The target is thioredoxin from Hoyosellaceae: MPAIAQVGNSDFWTKVRDSEAAAIVEFWGPWCGLCRAFTPTLEQFAEDNASQLHVFGVHVGNEPDIAAEYGVTSTPTTLVFHQGKVVRTMKGVRSRAELDAELAEFL

The starting binder is an antibody Fv, with VH and VL each numbered sequentially: VH: EVQLVQSGAELKKPGESLKISCKASGYDFTRRLIVWVRQMPGEGLEWMGSIYPRSSITRYSLSFEGRVTFSVDKSTTTAYLQWSSLKVSDSAIYYCARWGKTKKGTTLLDPWGQGTLVTVSS VL: DIVMTQSPSSLSASVGDRVTITCRASQSIYNLLNWYQQKPGKAPKVLIYAATNLQSGIPSRFSGSGSGSHFTLTISSLQPEDFATYYCQELKKVLVVTFGQGTKVEIK

Computed backbone of the complex, before any changes:
Amino acid sequence: MPAIAQVGNSDFWTKVRDSEAAAIVEFWGPWCGLCRAFTPTLEQFAEDNASQLHVFGVHVGNEPDIAAEYGVTSTPTTLVFHQGKVVRTMKGVRSRAELDAELAEFL
Amino acid sequence: EVQLVQSGAELKKPGESLKISCKASGYDFTRRLIVWVRQMPGEGLEWMGSIYPRSSITRYSLSFEGRVTFSVDKSTTTAYLQWSSLKVSDSAIYYCARWGKTKKGTTLLDPWGQGTLVTVSS
Amino acid sequence: DIVMTQSPSSLSASVGDRVTITCRASQSIYNLLNWYQQKPGKAPKVLIYAATNLQSGIPSRFSGSGSGSHFTLTISSLQPEDFATYYCQELKKVLVVTFGQGTKVEIK
């Protein structure tokens, strides 16, 4: 299973903000126990829906400017971008069923 | 060359207001946070907080929240640290620093401004 | 909040000595730790980033080790210009910075 693609200051704007498809972005850190619980679910979701949407990770310790841009102060926080705008904010862990339901319109 | 140049030393009385500056050059000012750090005489470094120039989103240390205000002027690429009413206990050196990025993609505080000495005495 | 504790608070050593400074975090910060040197009257400068990486222009006698919650800065052969105060610093908590209290190194 491929890991979630990581984005940072050099490629976030083109891969996330400029994407025509919805882009789901997990803000995470390696210290985050909830991220360790959530990331495998998000990885499977990303693999299952690779043709409909993109899923990326942002390491908040390495990318404080991106975290600041979107007001992210806790992890995990998952933002959904569509047409350059944040259209969903999901704080905390989601089950696979919750991800499917919350993101249904992009599938 | 990336530089942060701070305003000169200040001698103030208790109760006076003060705004000191940190002029950035050599990089895209809107893309990196500015960090403010206090160093009291003979003491260590204290993080006061950070400001993101693009959005002016701020994060204050608990010790400084409500006591200082950060701001930026994007047109002059300048960050500001401001007190509405100084106390003698505000006497310190104040540094600004850029929240920069390393070759490995991690972050650090680099460069630092040269510091602004603020002396508050009655 | 993350508390960073350095030890010792100060030390005296002779030129040529091996000096070891430790930094302990109150929780795991993985490798998100930097070391700074501050000479009297000067702004701090970075020595080590991401726990173990030597910043460009810093002499190779400086090295960093550790991960998680226990970190060490080592000066393998102390030089007269190494009289300074050394700070560890974490960047784990989102948009928050924490410094250790500092370790003052005095040359005998």
């Amino acid at each position: 299973m491929p890991a979630i693609a990581q984005v940072g200051n050099s490629d976030f704007w083109t891969k996330v903000r400029d994407s025509e498809a919805a882009a789901i972005v997990e803000f995470w850190g390696p210290w985050c126990g909830l991220c360790r619980a959530f990331t495998p679910t998000l990885e499977q979701f990303a693999e299952d829906n690779a043709s409909q949407l993109h899923v990326f990770g942002v390491h908040v310790g390495n990318e404080p400017d991106i975290a600041a841009e979107y007001g992210v102060t806790s992890t995990p926080t998952t933002l959904v971008f569509h047409q350059g705008k944040v259209v969903r904010t999901m704080k905390g862990v989601r089950s696979r069923a919750e991800l499917d339901a919350e993101l249904a319109e992009f599938l | 060359e990336v530089q942060l140049v701070q305003s000169g030393a200040e001698l103030k009385k208790p109760g006076e207001s003060l705004k000191i500056s940190c002029k950035a050059s050599g990089y895209d000012f809107t893309r990196r946070l500015i960090v403010w750090v206090r160093q009291m005489p003979g003491e260590g470094l204290e993080w006061m907080g950070s400001i993101y120039p693009r959005s002016s989103i701020t994060r204050y240390s608990l010790s400084f929240e409500g006591r200082v205000t950060f701001s930026v002027d994007k047109s002059t690429t300048t960050a500001y640290l401001q007190w509405s009413s100084l106390k003698v206990s505000d006497s310190a050196i104040y540094y600004c620093a850029r929240w920069g990025k390393t070759k490995k993609g991690t972050t650090l505080l680099d460069p630092w401004g040269q510091g602004t000495l603020v002396t508050v005495s009655s | 909040d993350i508390v960073m504790t350095q030890s010792p608070s100060s030390l005296s050593a002779s030129v040529g000595d091996r000096v070891t400074i430790t930094c302990r975090a109150s929780q795991s910060i993985y490798n998100l730790l930097n070391w700074y040197q501050q000479k009297p009257g000067k702004a701090p400068k970075v020595l080590i980033y991401a726990a173990t990486n030597l910043q460009s222009g810093i002499p190779s006698r400086f090295s960093g080790s550790g991960s998680g919650s226990h970190f060490t800065l080592t000066i393998s052969s102390l030089q007269p210009e190494d009289f300074a105060t050394y700070y560890c610093q974490e960047l784990k908590k989102v948009l928050v910075v924490t410094f250790g209290q500092g370790t003052k190194v005095e040359i005998k």

All structures and outcomes here are computed predictions about the binding interface, not measurements.

Design 1 makes two mutations in the starting binder, our first incumbent: VH R31S and VL L95V. VH Arg31 hydrogen-bonds to the backbone of target Asn9 and rests on Trp13, while VL Leu95 lies against target Pro64 and Ala68. Predicted binding strength seems far lower than for the incumbent. The variant has no reliable bound arrangement to inspect. Both side chains get shorter, so lost reach at either site could be responsible.

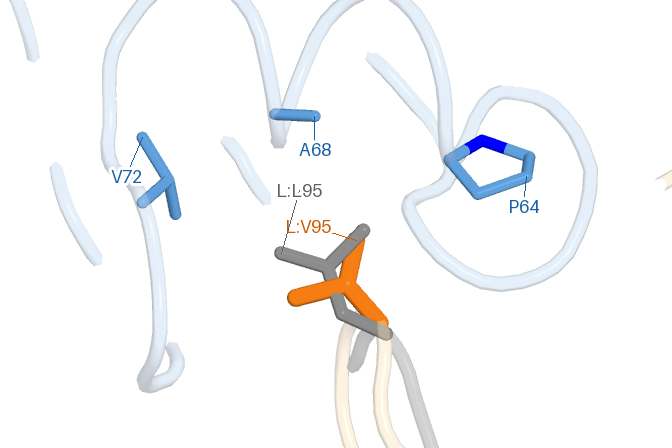
VL L95V, with the old side chain in gray, the new one in orange, and target Pro64, Ala68 and Val72 in blue. Each close-up shows one of several predicted models, with close polar atoms joined by dashes; a bond that most other predictions lack is treated as absent in the text.

Design 2 combines VL Y30F with VL L95S. VL Tyr30 lies against target Pro30 and Trp31 and hydrogen-bonds to Arg36 and the Pro30 backbone; VL Leu95 covers target Pro64 and Ala68. The pair is predicted to strongly disfavor binding, and the binder cannot be placed with confidence. Phenylalanine lacks the hydroxyl and serine offers little nonpolar surface, but we cannot separate their effects.

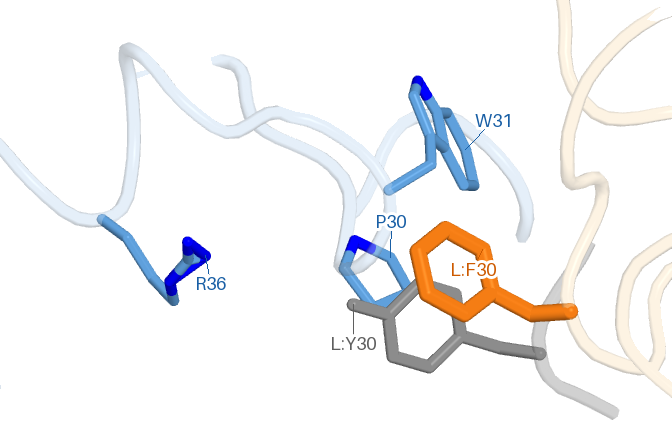
VL Y30F beside target Pro30, Trp31 and Arg36.

Design 3 replaces two aromatic residues through VH W99N and VL Y30V. The tryptophan sits on target Pro64, and the tyrosine meets target Pro30, Trp31 and Arg36. In this variant, the modelled interaction is greatly weakened, and no dependable complex emerges. Aromatic faces stack well against proline rings, so giving up such packing is one plausible cost.

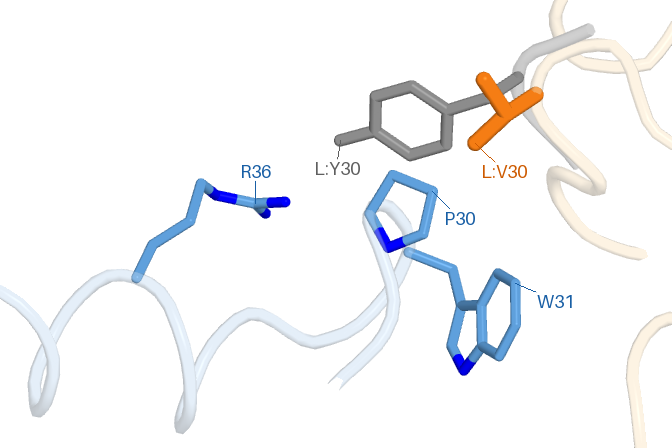
VL Y30V with target Pro30, Trp31 and Arg36.

Design 4 carries VH W99F and VH G105S, both in CDR-H3, where Trp99 contacts target Pro64 and Gly105 only grazes target Asn62. The predicted effect on binding is severely detrimental, and the binder's placement becomes uncertain. A smaller ring may cover the proline less well, or the loop may need the backbone freedom of glycine.

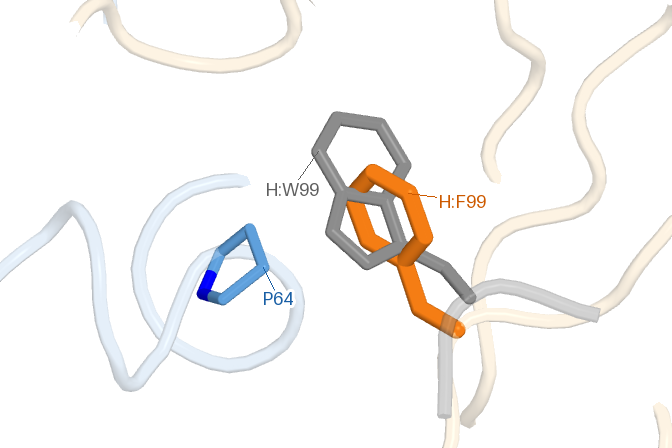
VH W99F next to target Pro64.

Design 5 changes two leucines with VH L33P and VL L32S. VH Leu33 presses against target Pro64 and Asp65, and VL Leu32 against target Trp31. Computed binding strength falls far below the incumbent's. Without a trustworthy complex, we can only infer a cause: proline may distort CDR-H1, and serine is a poor substitute for a hydrocarbon side chain beside tryptophan.

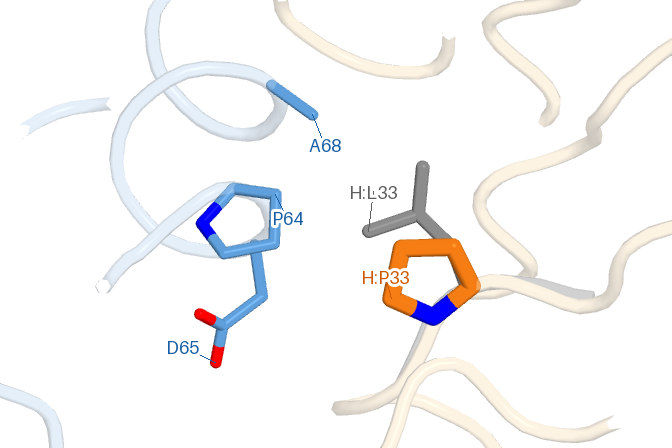
VH L33P with target Pro64, Asp65 and Ala68.

Design 6 tries VL Y30L and VL L95I, replacing the tyrosine beside target Pro30, Trp31 and Arg36 and the leucine on target Pro64 and Ala68. These mutations are expected to disfavor binding heavily, and the prediction settles on no clear orientation. Isoleucine matches leucine in size, so if VL position 95 contributes to the loss, side-chain shape probably matters there.

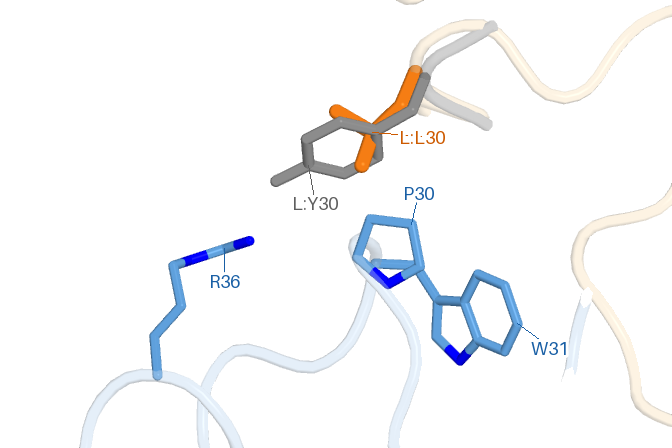
VL Y30L near target Pro30, Trp31 and Arg36.

Design 7 pairs VH W99F with VH K101N. VH Trp99 rests on target Pro64, while VH Lys101 forms a salt bridge with target Glu63 and a hydrogen bond to the Asn62 backbone. The predicted interaction is much weakened, leaving no reliable contacts to read. Short, neutral asparagine cannot make that salt bridge, which may add to any cost of the smaller ring.

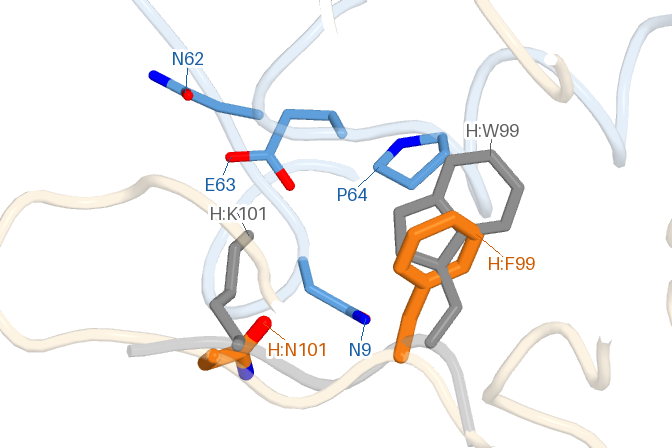
VH K101N and W99F, laid onto the incumbent's pose, with target Asn9, Asn62, Glu63 and Pro64.

Design 8 alters CDR-H2 with VH Y52N and VH I57E. The tyrosine spreads across target Asp65, Ala68 and Glu69, whereas the isoleucine just brushes target Ala68, Glu69 and Gly71. The computed effect on binding is highly detrimental, with no well-defined bound position. Removing a broad ring and adding negative charge near an acidic helix could each be costly.

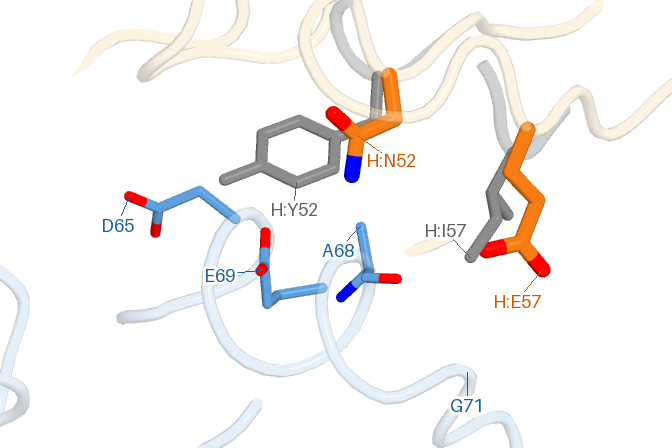
VH Y52N and I57E, laid onto the incumbent's pose, with target Asp65, Ala68, Glu69 and Gly71.

Design 9 introduces VL Y30W and VL V94E. The tyrosine contacts target Pro30, Trp31 and Arg36, and the valine nestles against target Val60 and Thr73. Predicted binding strength seems much lower than for the incumbent, and the complex is left unresolved. Burying a carboxylate against valine would be expensive, although the bulkier tryptophan may also fit poorly.

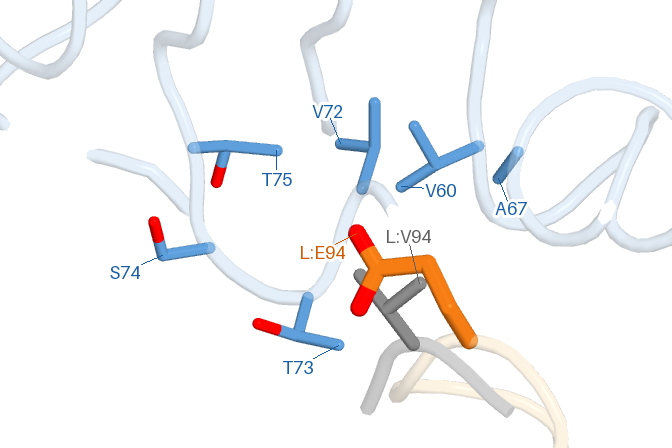
VL V94E among target Val60, Ala67 and Val72 through Thr75.

Design 10 makes VH R54K and VH I57N. The arginine forms a salt bridge with target Glu69, and the isoleucine lies at the fringe of target Ala68, Glu69 and Gly71. Together the mutations are predicted to favor binding, and both pass into a new incumbent.

VH Lys54 keeps the salt bridge and packs against target Glu69, though it also comes near the like charge of target Arg17. VH Asn57 hydrogen-bonds to the backbone of target Ala68. Turning a loose nonpolar contact into a directed polar one is a likely source of the gain, but neither mutation is tested alone.

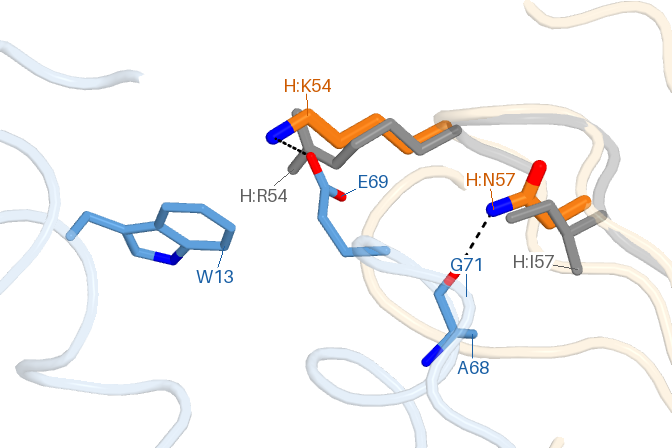
VH R54K and I57N with target Trp13, Ala68, Glu69 and Gly71.

Design 11 adds VH R59K and VH G105Y to this incumbent. The arginine leans on target Thr73, and the glycine scarcely reaches target Asn62. The expected effect on binding is strongly detrimental, and no convincing complex is predicted. Tyrosine may crowd or stiffen a loop suited to glycine, while lysine may not reproduce arginine's packing.

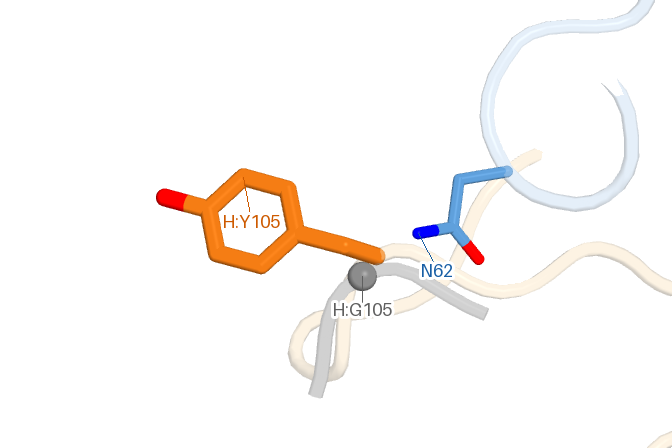
VH G105Y beside target Asn62.

Design 12 removes two positive charges through VH R32I and VL K92S. VH Arg32 forms a salt bridge with target Asp65, and VL Lys92 lies along target Trp31. Modelled binding strength seems far higher than for the incumbent, so both mutations are carried forward.

VH Ile32 makes no persistent target contact. VL Ser92 still packs against target Trp31 and adds a backbone hydrogen bond to it. Nearby, VL Leu32 gains contact with target His59, and VL Val94 with target Ser74. The small serine may let VL settle closer, though the isoleucine could also help indirectly. Notice that a design can lose a salt bridge and still improve.

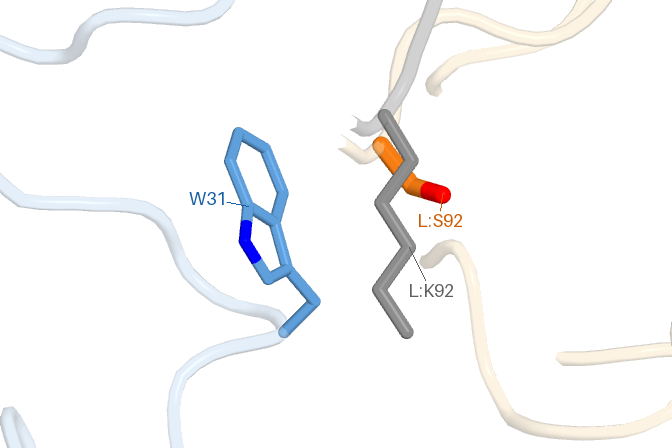
VL K92S next to target Trp31.

Design 13 combines the reversion VH K54R with VL Y30E. VH Lys54 pairs with target Glu69 close to Arg17; VL Tyr30 rests on target Pro30 and Trp31 and hydrogen-bonds to Pro30 and Arg36. In this variant, the predicted interaction is strengthened, and it becomes the incumbent with both mutations.

VH Arg54 retains the packing and salt bridge with target Glu69 without the close approach to Arg17, which may relieve repulsion. VL Glu30 keeps only the packing on target Pro30 and shows no salt bridge to Arg36. Its contacts do not explain a gain, but the tyrosine is evidently dispensable in this background.

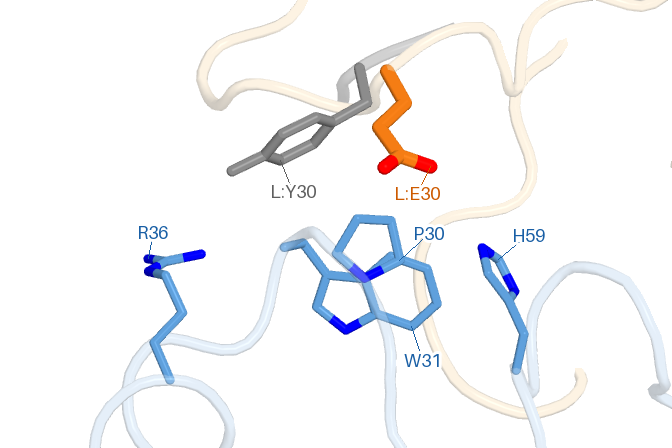
VL Y30E with target Pro30, Trp31, Arg36 and His59.

Design 14 changes CDR-L3 with VL K93G and VL L95D. The lysine only skims target Trp31, while the leucine covers target Pro64 and Ala68. The pair is computed to disfavor binding. VL Gly93 stays marginal, and VL Asp95 makes only glancing contact with target Pro64, Ala67, Ala68 and Val72. A carboxylate probably suits this nonpolar patch poorly, and a new hydrogen bond from VL Glu30 to target His59 does not make up the difference.

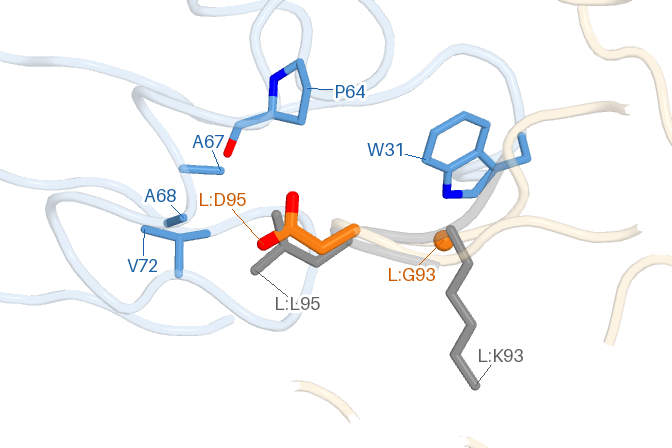
VL L95D and K93G with target Trp31, Pro64, Ala67, Ala68 and Val72.

Design 15 carries VH W99Y and VL Q27L. The tryptophan lies on target Pro64, and the glutamine hardly meets target Trp31. The predicted effect on binding is severely detrimental. VH Tyr99 still contacts the proline and VL Leu27 remains peripheral, but VH Thr107 loses its packing against target Asn62. That small change does not fully explain so large a drop; perhaps tryptophan also supports the shape of CDR-H3.

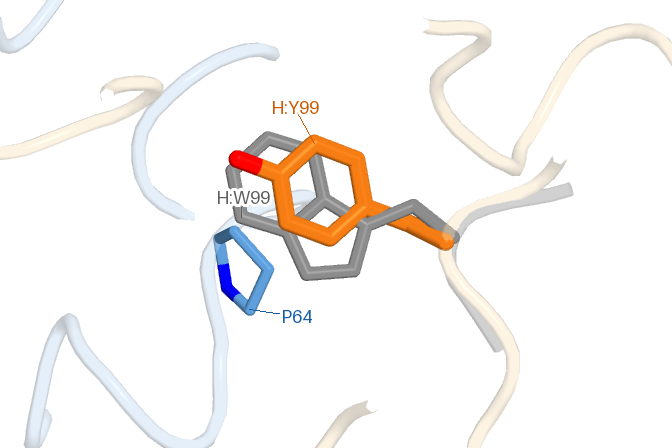
VH W99Y beside target Pro64.

Design 16 makes VH R31N and VH L33V. In the present incumbent, the arginine merely brushes target Asp65, while the leucine spans target Pro64, Asp65 and Ala68. Predicted binding strength seems lower than for the incumbent. VH Asn31 is similarly peripheral. VH Val33 keeps target Pro64 and Asp65 and gains a backbone hydrogen bond to the latter, but no longer packs against Ala68. Its shorter reach is a plausible cause.

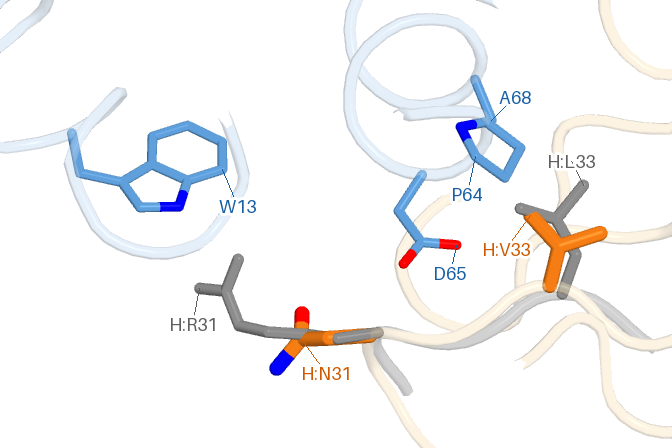
VH L33V and R31N with target Trp13, Pro64, Asp65 and Ala68.

Design 17 tries VH W99M and VH G105Q, replacing the ring on target Pro64 and the glycine at the edge of target Asn62. The modelled interaction is weakened. VH Met99 maintains the proline contact, and VH Gln105 still only grazes the asparagine. Across the site, VL Glu30 gains a hydrogen bond to target His59, and VL Lys93 packs against target Trp31 as VL Leu32 loses that contact. This suggests that changes in CDR-H3 can shift how the whole Fv sits.

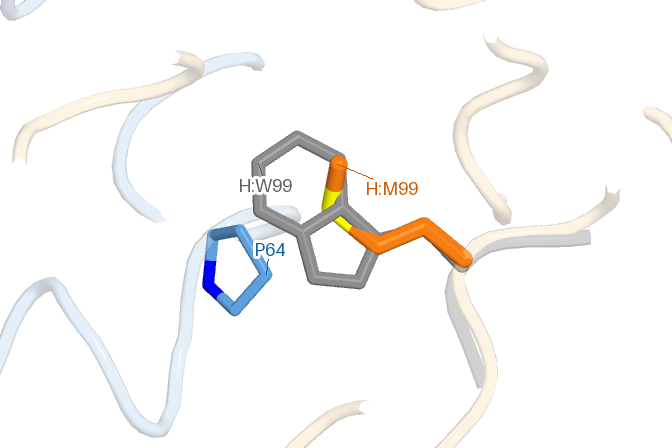
VH W99M next to target Pro64.

Design 18 combines VL L32D and VL L95S. VL Leu32 lies against target Pro30, Trp31 and His59, and VL Leu95 against target Pro64 and Ala68. These mutations are predicted to strongly disfavor binding. VL Asp32 makes only faint contact with target Pro30, His59 and Asn62, and VL Ser95 has no lasting partner on the target. The likely cost is the loss of hydrophobic packing at both sites.

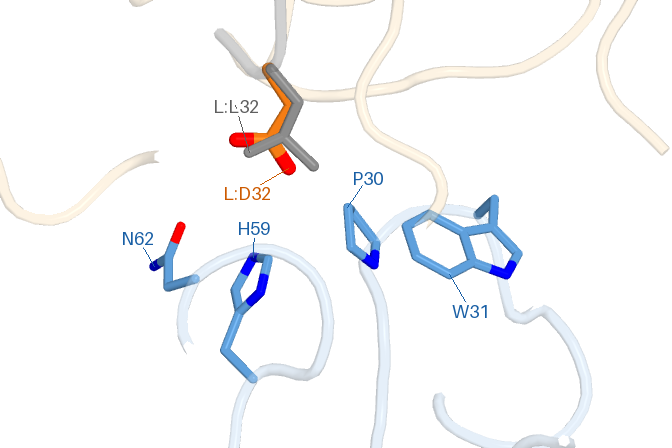
VL L32D with target Pro30, Trp31, His59 and Asn62.

The best overall is design 13, which has a confidently modelled interface and is predicted to bind far better than the start. It carries VH R32I, VH I57N, VL Y30E and VL K92S, with VH position 54 back at its original arginine.

Its sequence is: VH: EVQLVQSGAELKKPGESLKISCKASGYDFTRILIVWVRQMPGEGLEWMGSIYPRSSNTRYSLSFEGRVTFSVDKSTTTAYLQWSSLKVSDSAIYYCARWGKTKKGTTLLDPWGQGTLVTVSS VL: DIVMTQSPSSLSASVGDRVTITCRASQSIENLLNWYQQKPGKAPKVLIYAATNLQSGIPSRFSGSGSGSHFTLTISSLQPEDFATYYCQELSKVLVVTFGQGTKVEIK

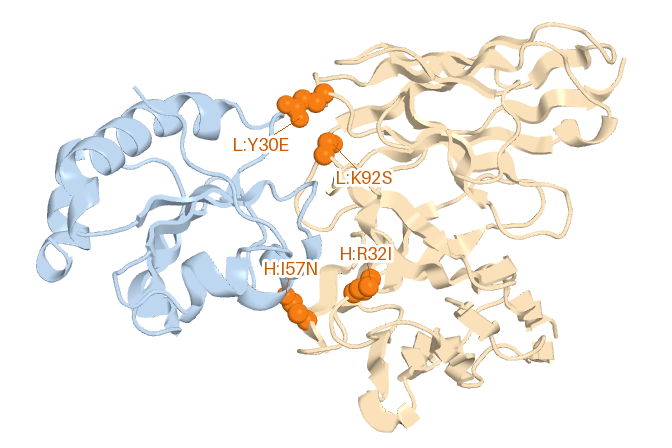
The whole final complex, with the target in pale blue, the binder in pale orange and the side chains that differ from the start as orange spheres.

What does this thioredoxin want from a binder? The predictions favor nonpolar cover over target Pro64 and Ala68, supplied by leucines at VH 33 and VL 95, with tryptophan at VH 99 on the proline. Around that patch they favor polar partners: VH Lys101 and Arg54 offer positive charge to target Glu63 and Glu69, the ring of VH Tyr52 lies along the target helix, and VH Asn57 and Thr107 hydrogen-bond to the target backbone at Ala68 and Gly61. Near target Pro30 and Trp31, the preferred combination is leucine at VL 32, a small serine at VL 92 and glutamate at VL 30. Nonpolar VL Val94 covers target Val60, Thr73 and Ser74.

The predictions argue against replacing VH Trp99, even with another aromatic residue, against shortening those leucines or making them polar, and against enlarging VH Gly105. Designs with acidic residues at VH 57 or at VL 32, 94 or 95 also fare poorly. Because every design changes two residues at once, these preferences are firmer for the combinations than for any single position.